Engineer: The target is a cupin type-2 domain-containing protein from Actinomycetes: MSPIDLFDRAVHLLPDGTVESGERRMATDGGGWQLAVFHVDSDADVHAEHWEMHPASDEAVCCLRGSLRLYLRPDIAGAPETTVHLTAGTAFLVPRRRWHRFELDEPSDIMSIGLRGGTRQEPV

The starting nanobody, numbered sequentially like the target, is: QVQLVESGGGLVQAGGSLRLSCAASGRTLSLYAMAWFRQAPGKEREFVAAVSQSGRTNYADSVKGRFTISRDNAKNTVFLQMNSLKPEDTAVYYCAARFYPSRSHSVGEYDYWGQGTQVTVSS

Modelled complex:
């Protein structure tokens, strides 16, 4: 069994405990967790103009290389955004249903672990 | 969810030109990298051209120099200008959208697909 290239394929963690490789996808119809790794070069690559929200699970967002900022949208209108800086070797756990977005400090490698069922996006 | 609808296909003589359009609804195209794929009868769906969220383009070797992909995010539309058409370009052409960045252009990386538009190039 050969290693998989994480920049080309995702790891899918299925409810029955099966672990398999698959395509990196925005939505997972099987309900399984996706571990996906991305090389990102610009704010467009991280969809910086949109908020994202995952209702089905908390999400681990990990910086493997580089540096980026994660913004949490406040629950109360008018309150300031919360900013989390992620540098290589750090992770932040985004609670489910929390709207968040990203901007890059530099080209980065990011890992995301979560359930993407029901994921939504909204313009900033 | 984004819905994609292709148009502009048809019958054209070899050496001619066609412009395909892909209209999106439901979500703004600025979220997505967009691509055109094609499928001839009895063949697998193959990559033709892509344009990233930032506007970077990529083309299959077989169409480079003849086809041009472009996007108009204000009109929520992506285009494929096909010049110098050859009989081997005959296929159903599909518009596709993906959310995540990827260096590959495999079919499995694209989350949303149109229903396709037929292009037929006669000798």
């Amino acid at each position: 069994m050969s290693p998989i290239d994480l920049f080309d394929r995702a790891v899918h963690l299925l409810p029955d405990g099966t672990v398999e490789s698959g395509e990196r996808r925005m939505a997972t119809d099987g309900g399984g967790w996706q571990l996906a790794v991305f090389h990102v070069d610009s704010d467009a690559d991280v969809h910086a103009e949109h908020w994202e929200m995952h209702p089905a699970s908390d999400e681990a967002v990990c910086c493997l290389r580089g540096s980026l900022r994660l913004y949490l949208r406040p629950d109360i209108a008018g309150a300031p955004e919360t900013t989390v800086h992620l540098t290589a070797g750090t992770a932040f756990l985004v609670p489910r249903r929390r709207w968040h977005r990203f901007e890059l400090d530099e080209p980065s490698d990011i890992m995301s672990i979560g359930l993407r069922g029901g994921t939504r996006q909204e313009p900033v | 969810q984004v819905q994609l609808v292709e148009s502009g296909g048809g019958l054209v003589q070899a050496g001619g030109s066609l412009r395909l359009s892909c209209a999106a609804s439901g979500r703004t195209l600025s979220l997505y990298a967009m691509a055109w794929f094609r499928q001839a009868p009895g063949k697998e769906r193959e990559f033709v051209a892509a344009v990233s969220q930032s506007g970077r383009t990529n083309y299959a070797d077989s169409v480079k120099g003849r086809f041009t992909i472009s996007r108009d995010n204000a009109k929520n539309t992506v285009f494929l200008q096909m010049n110098s058409l050859k009989p081997e370009d005959t296929a159903v052409y599909y518009c596709a959208a993906r959310f995540y960045p990827s260096r590959s252009h495999s079919v499995g990386e694209y989350d949303y697909w149109g229903q396709g538009t037929q292009v037929t190039v006669s000798s």

How does it sit?

Analyst: It has no reliable pose on the target. All structures and binding effects here are computed rather than measured, and may be mistaken.

Engineer: What does the nanobody substitution Ser106→Arg do in CDR3?

Analyst: It scores above the start and becomes the current lead. A pose emerges in which Arg106 forms salt bridges with target Asp8 and Glu23, hydrogen-bonds to Asp8's backbone and rests against Arg9. The acidic partners probably outweigh repulsion from Arg9.

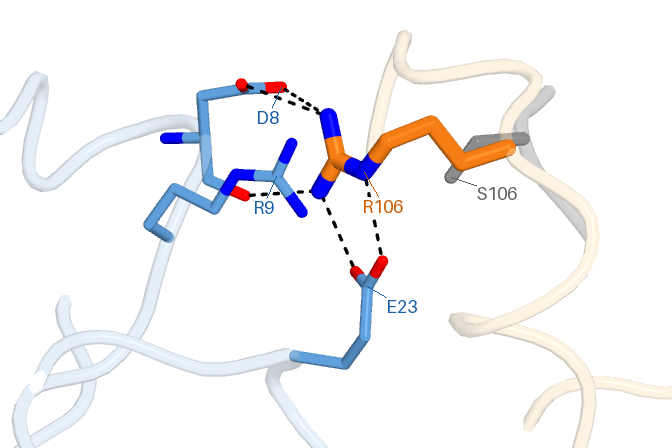
Ser106→Arg beside target Asp8, Arg9 and Glu23, with the old side chain gray, the new one orange and target residues blue. Throughout, dashed lines are the polar contacts of just the one model drawn; some don't hold up in repeat predictions, and the text doesn't count them.

Engineer: And Tyr32→Arg, in CDR1?

Analyst: That scores far below the current lead. Tyr32 only grazes target Met26, yet with arginine no dependable pose remains. So faint a contact doesn't explain the loss.

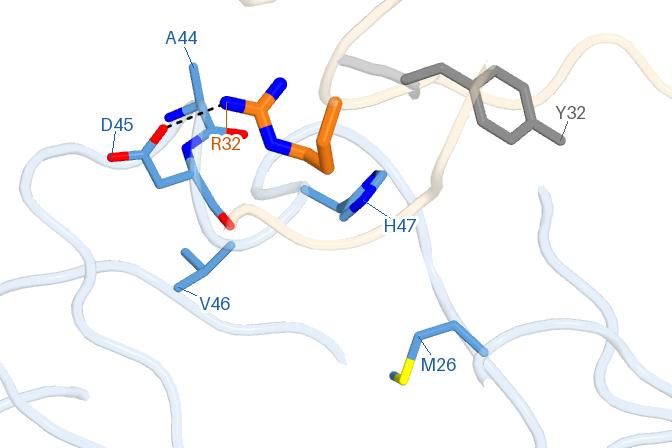
Tyr32→Arg near target Met26, Ala44, Asp45, Val46 and His47.

Engineer: What about Gln53→Asn in CDR2 with Phe99→Leu in CDR3?

Analyst: The pair gives a better predicted binder and is carried forward. Asn53 keeps glutamine's contact with target Ala44 and hydrogen bond to His47, and adds packing against Asp45. Leu99 retains target Met26 and His47 but gives up Gln121. Nearby, binder Tyr100 shifts onto target His47, and binder Arg103 pairs with target Asp5. Smaller side chains may let the loops settle, though neither substitution can be credited alone.

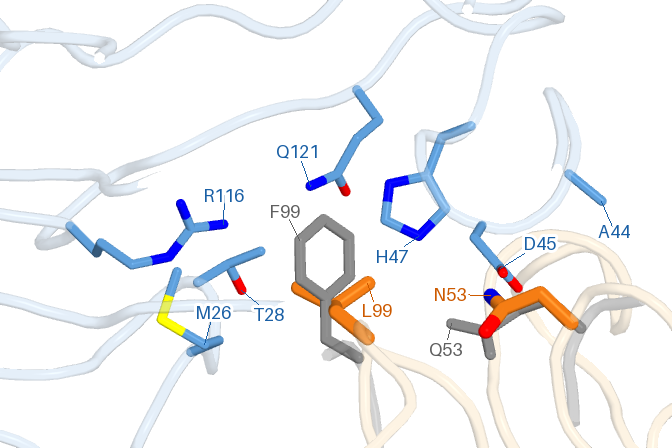
Phe99→Leu and Gln53→Asn among target residues including Met26, Ala44, Asp45 and His47.

Engineer: How does Leu31→Thr fare in CDR1?

Analyst: It is a much poorer predicted binder. Leu31 lies against target His47 and His50. Threonine keeps the His47 contact and the backbone hydrogen bond to it, but loses His50, suggesting that a longer side chain is needed to span the histidines.

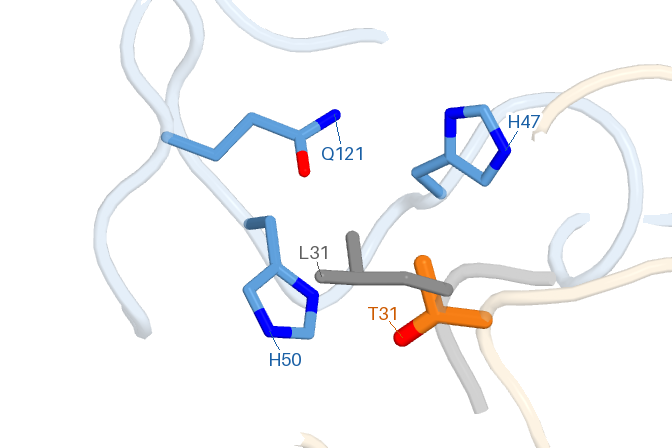
Leu31→Thr with target His47, His50 and Gln121.

Engineer: Suppose Tyr100→Pro comes with Arg106→Ser.

Analyst: Together they score far below the current lead, leaving no credible pose. They remove both the ring lying against target Met26, Phe38 and His47 and the arginine's salt bridges. Proline also restricts the backbone, but this trial cannot apportion the damage.

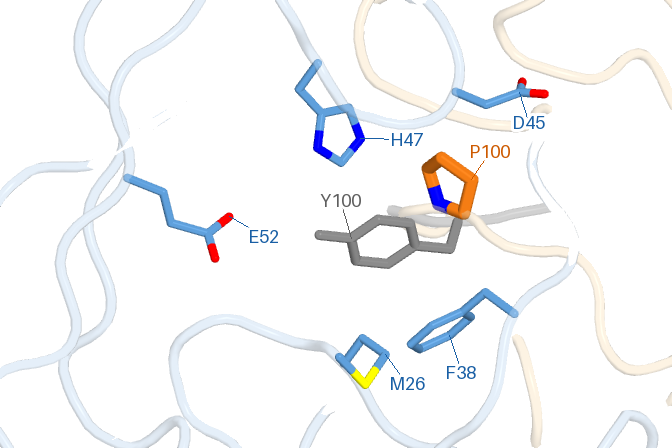
Tyr100→Pro, with the variant laid onto the earlier design's pose, near target Met26, Phe38 and His47.

Engineer: And Leu31→His with Ser102→Asp?

Analyst: This variant is a far poorer predicted binder, with no settled pose. Leucine's packing on the target histidines and serine's hydrogen bond to target Arg24 are both at stake. Adding negative charge to CDR3 near the target's acidic residues could hurt, but either substitution might be responsible.

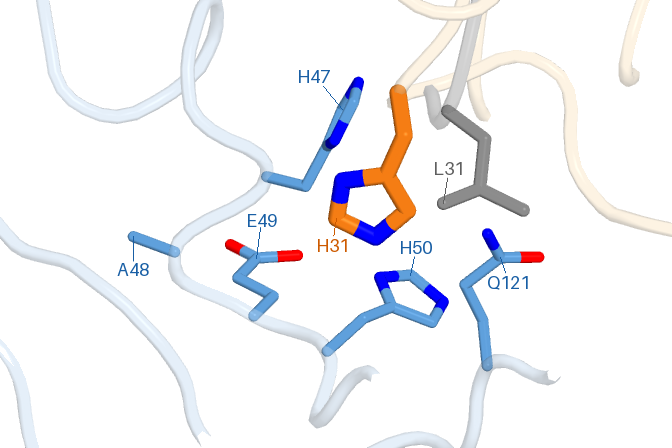
Leu31→His, with the variant laid onto the earlier design's pose, near target His47, His50 and Gln121.

Engineer: What does Arg106→Ser do alone?

Analyst: It scores below the current lead. Serine makes no lasting target contact, so the salt bridges to Asp8 and Glu23 vanish. Binder Ser104 and Gly108 pick up backbone hydrogen bonds to those residues, apparently without making up the difference.

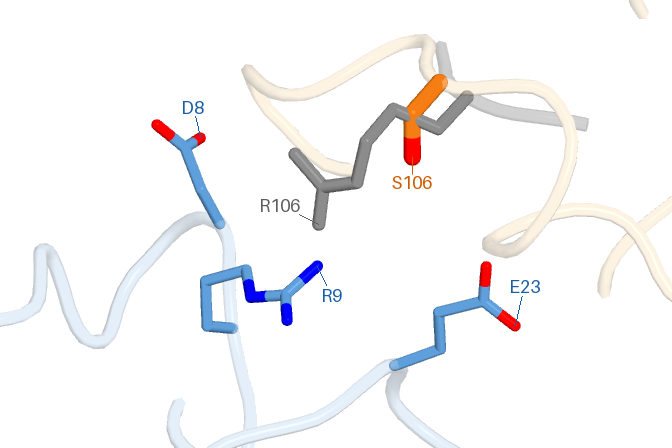
Arg106→Ser beside target Asp8, Arg9 and Glu23.

Engineer: And Tyr100→Ser?

Analyst: The design scores far below the current lead and loses its defined pose. Serine keeps a hydroxyl but has no ring to cover target Met26, Phe38 and His47, so that broad packing looks central to the interface.

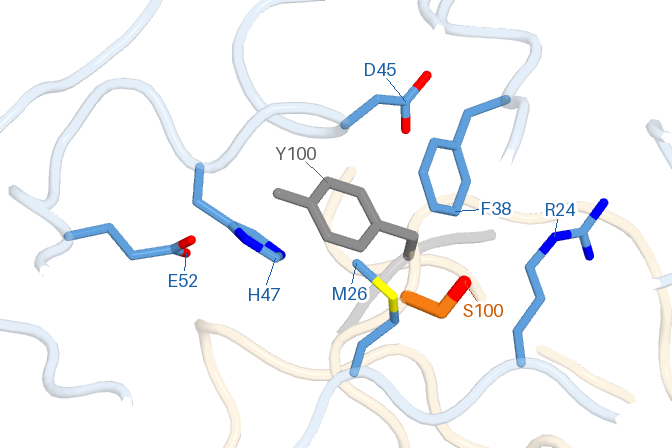
Tyr100→Ser among target residues including Met26, Phe38 and His47.

Engineer: What happens with Asn53→Ser?

Analyst: The result is a much poorer predicted binder. Serine hydrogen-bonds to target Asp45, but gives up asparagine's packing on Ala44 and Asp45 and its hydrogen bond to His47. Binder Leu99 also loses target Met26. Serine may simply be too short to fill this site.

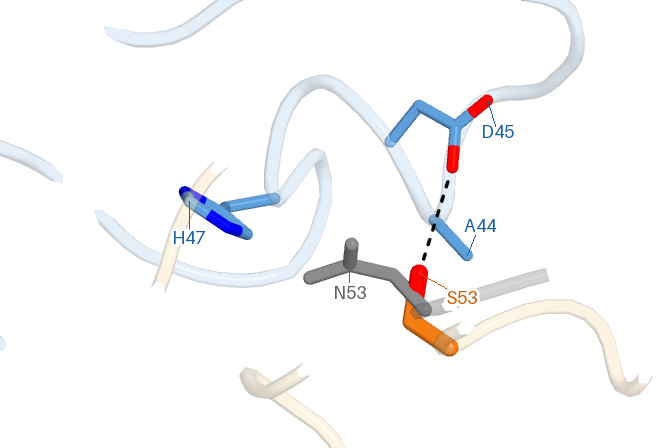
Asn53→Ser with target Ala44, Asp45 and His47.

Engineer: How about Glu109→Ser in CDR3?

Analyst: It scores above the current lead and takes its place. Glu109 has a salt bridge with target Arg24, but also presses against the like-charged Glu23, which serine merely brushes. Binder Pro101 gains a backbone hydrogen bond to target Arg24, while binder Ser102 trades Arg24 for Asp8. Relieving the repulsion seems worth more than the lost bonds.

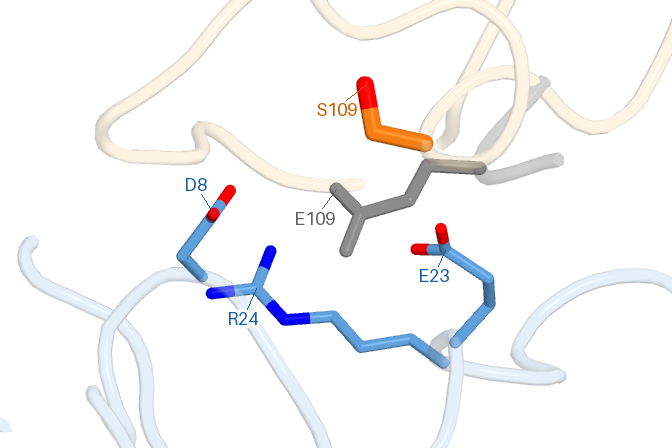
Glu109→Ser near target Asp8, Glu23 and Arg24.

Engineer: With Ser109 in place, what does Arg106→Ser do?

Analyst: Here it scores far below the current lead. Serine hardly reaches target Asp8, and the salt bridges disappear, along with binder Ser102's bond to Asp8 and binder Leu99's contact with target Met26. The arginine appears to steady the wider loop.

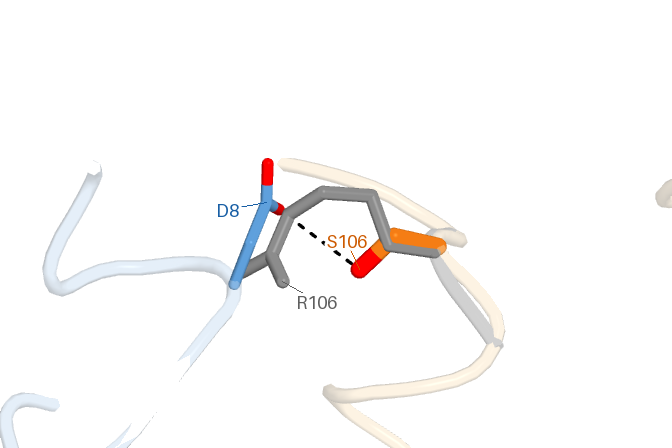
Arg106→Ser near target Asp8, with the old binder laid onto the new pose.

Engineer: And Ser102→Gly together with Arg106→Ser?

Analyst: That combination is a poorer predicted binder than the current lead. Glycine loses Ser102's hydrogen bonds to target Asp8 and the Phe7 backbone. Ser106 hydrogen-bonds to target Glu23, probably a weak replacement for salt bridges. The drop is smaller than with Arg106→Ser alone, for reasons the contacts leave unclear.

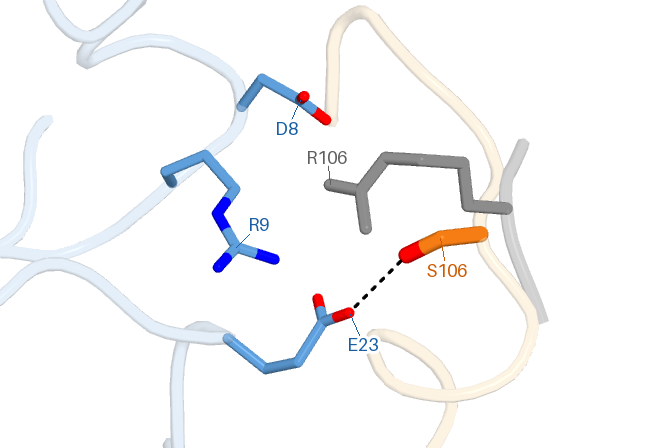
Arg106→Ser with target Asp8, Arg9 and Glu23.

Engineer: What about Leu31→Glu with Ser52→Asn in CDR2?

Analyst: They score far below the current lead. Glu31 touches and hydrogen-bonds to target His50 but no longer packs against His47, and binder Arg56 loses its salt bridge with target Asp45. Position 52 has no persistent target contact either way. Losing leucine's nonpolar surface is a plausible cause, though the effects aren't separated.

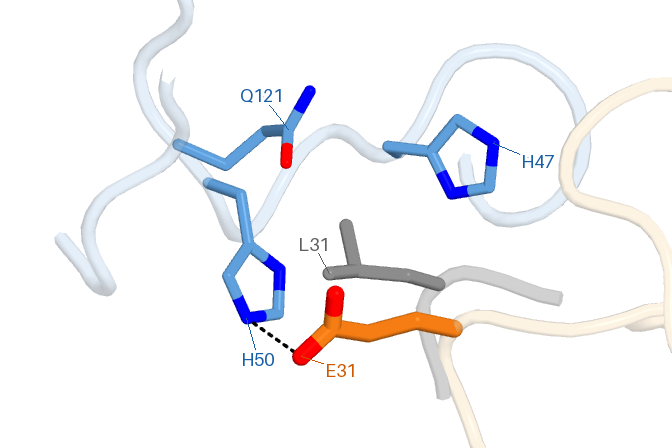
Leu31→Glu beside target His47, His50 and Gln121.

Engineer: And Arg106→Gln with Tyr112→Asp, both in CDR3?

Analyst: The outcome is a poorer predicted binder. Neither new residue holds on to the target. Neutral glutamine cannot form arginine's salt bridges, and aspartate loses tyrosine's packing on target Ala27 and hydrogen bond to its backbone. Both losses may contribute.

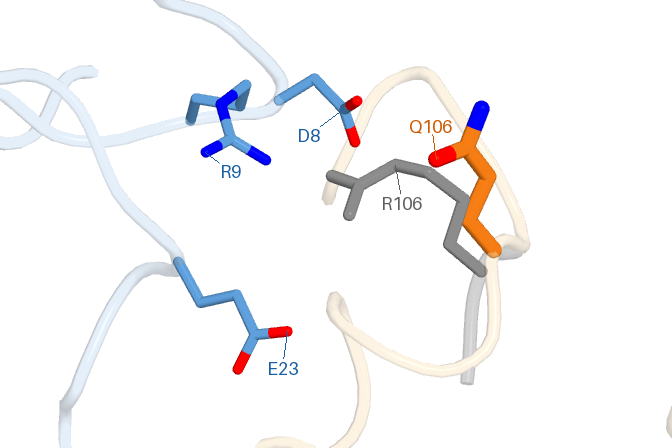
Arg106→Gln near target Asp8, Arg9 and Glu23.

Engineer: How does Arg106→Leu compare?

Analyst: It scores far below the current lead. Leucine finds no stable contact where arginine engages target Asp8 and Glu23. This polar patch seems to need positive charge and reach, which nonpolar bulk cannot replace.

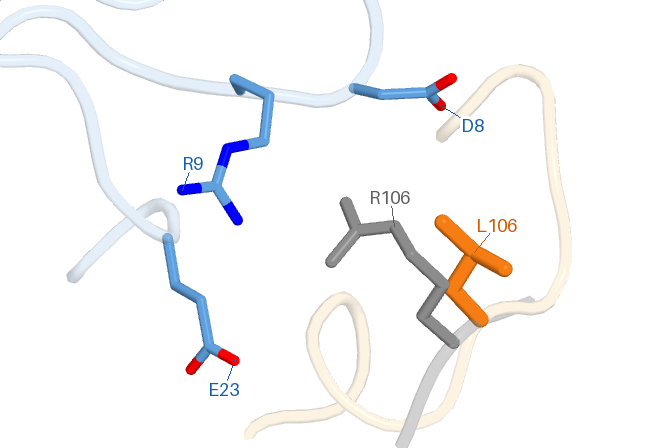
Arg106→Leu beside target Asp8, Arg9 and Glu23.

Engineer: What does Arg103→Tyr do in CDR3?

Analyst: It makes a poorer predicted binder. Tyrosine still lies against target Phe7, but the salt bridge with Asp5 and the backbone-to-backbone hydrogen bond with Phe7 are gone. Arginine probably fits because its stem packs while its tip pairs with the acid.

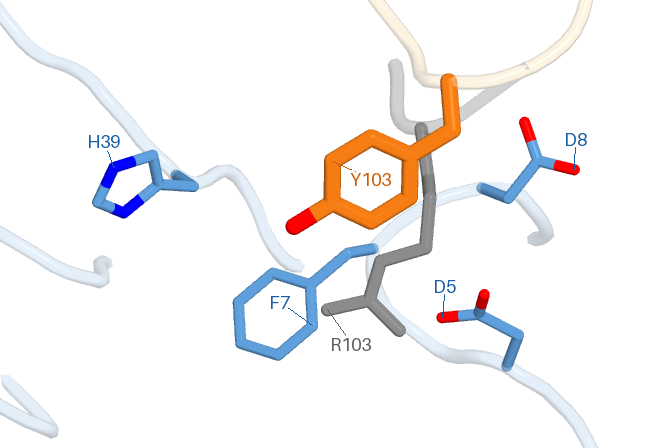
Arg103→Tyr with target Asp5, Phe7, Asp8 and His39.

Engineer: And Tyr100→Phe?

Analyst: Phenylalanine scores below the current lead. It keeps the packing on target Met26, Phe38 and His47, although binder Pro101 loses contact with target Asp45 and binder Arg103 no longer packs on target Asp5. The direct contacts don't reveal why the hydroxyl matters.

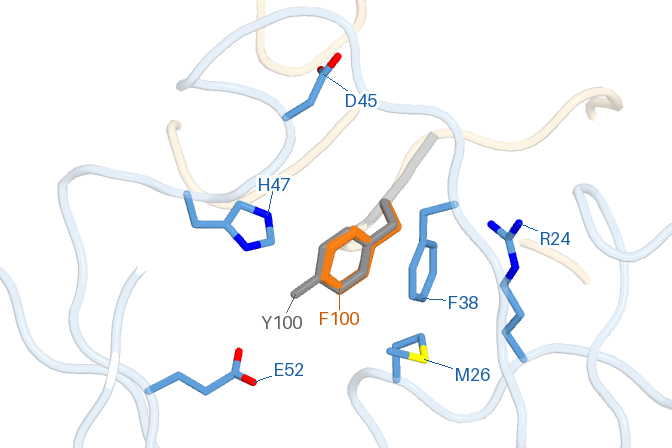
Tyr100→Phe among target residues including Met26, Phe38, His47 and Glu52.

Engineer: Which design comes out best overall?

Analyst: The one carrying Gln53→Asn, Phe99→Leu, Ser106→Arg and Glu109→Ser. It scores far above the start, with moderate confidence in its predicted interface: QVQLVESGGGLVQAGGSLRLSCAASGRTLSLYAMAWFRQAPGKEREFVAAVSNSGRTNYADSVKGRFTISRDNAKNTVFLQMNSLKPEDTAVYYCAARLYPSRSHRVGSYDYWGQGTQVTVSS

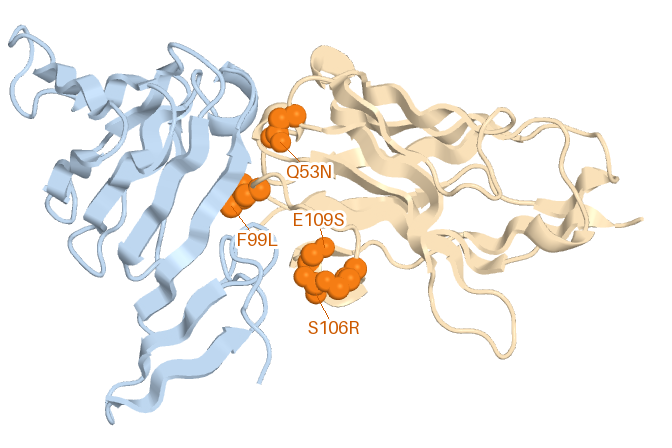
The final complex, with the target pale blue, the binder pale orange and side chains that differ from the start as orange spheres.

Engineer: So what does this target want from a binder?

Analyst: The predictions favor positive charge facing its acidic loops: binder Arg106 at target Asp8 and Glu23, Arg103 at Asp5, and Arg56, never varied here, at Asp41 and Asp45. They also favor close packing around target His47, with binder Tyr100 extending to Met26 and Phe38, Leu31 to His50, and Leu99 to Met26 and Ala27. Binder Asn53 rests on target Ala44, Ser102 and Ser104 hydrogen-bond to Asp8, and Tyr112 covers Ala27.

At binder position 109, a small neutral residue is preferred to an acid beside target Glu23. The predictions argue against removing the charge at 103 or 106, replacing Tyr100 even with phenylalanine, shortening Leu31 or Asn53, and putting arginine at 32.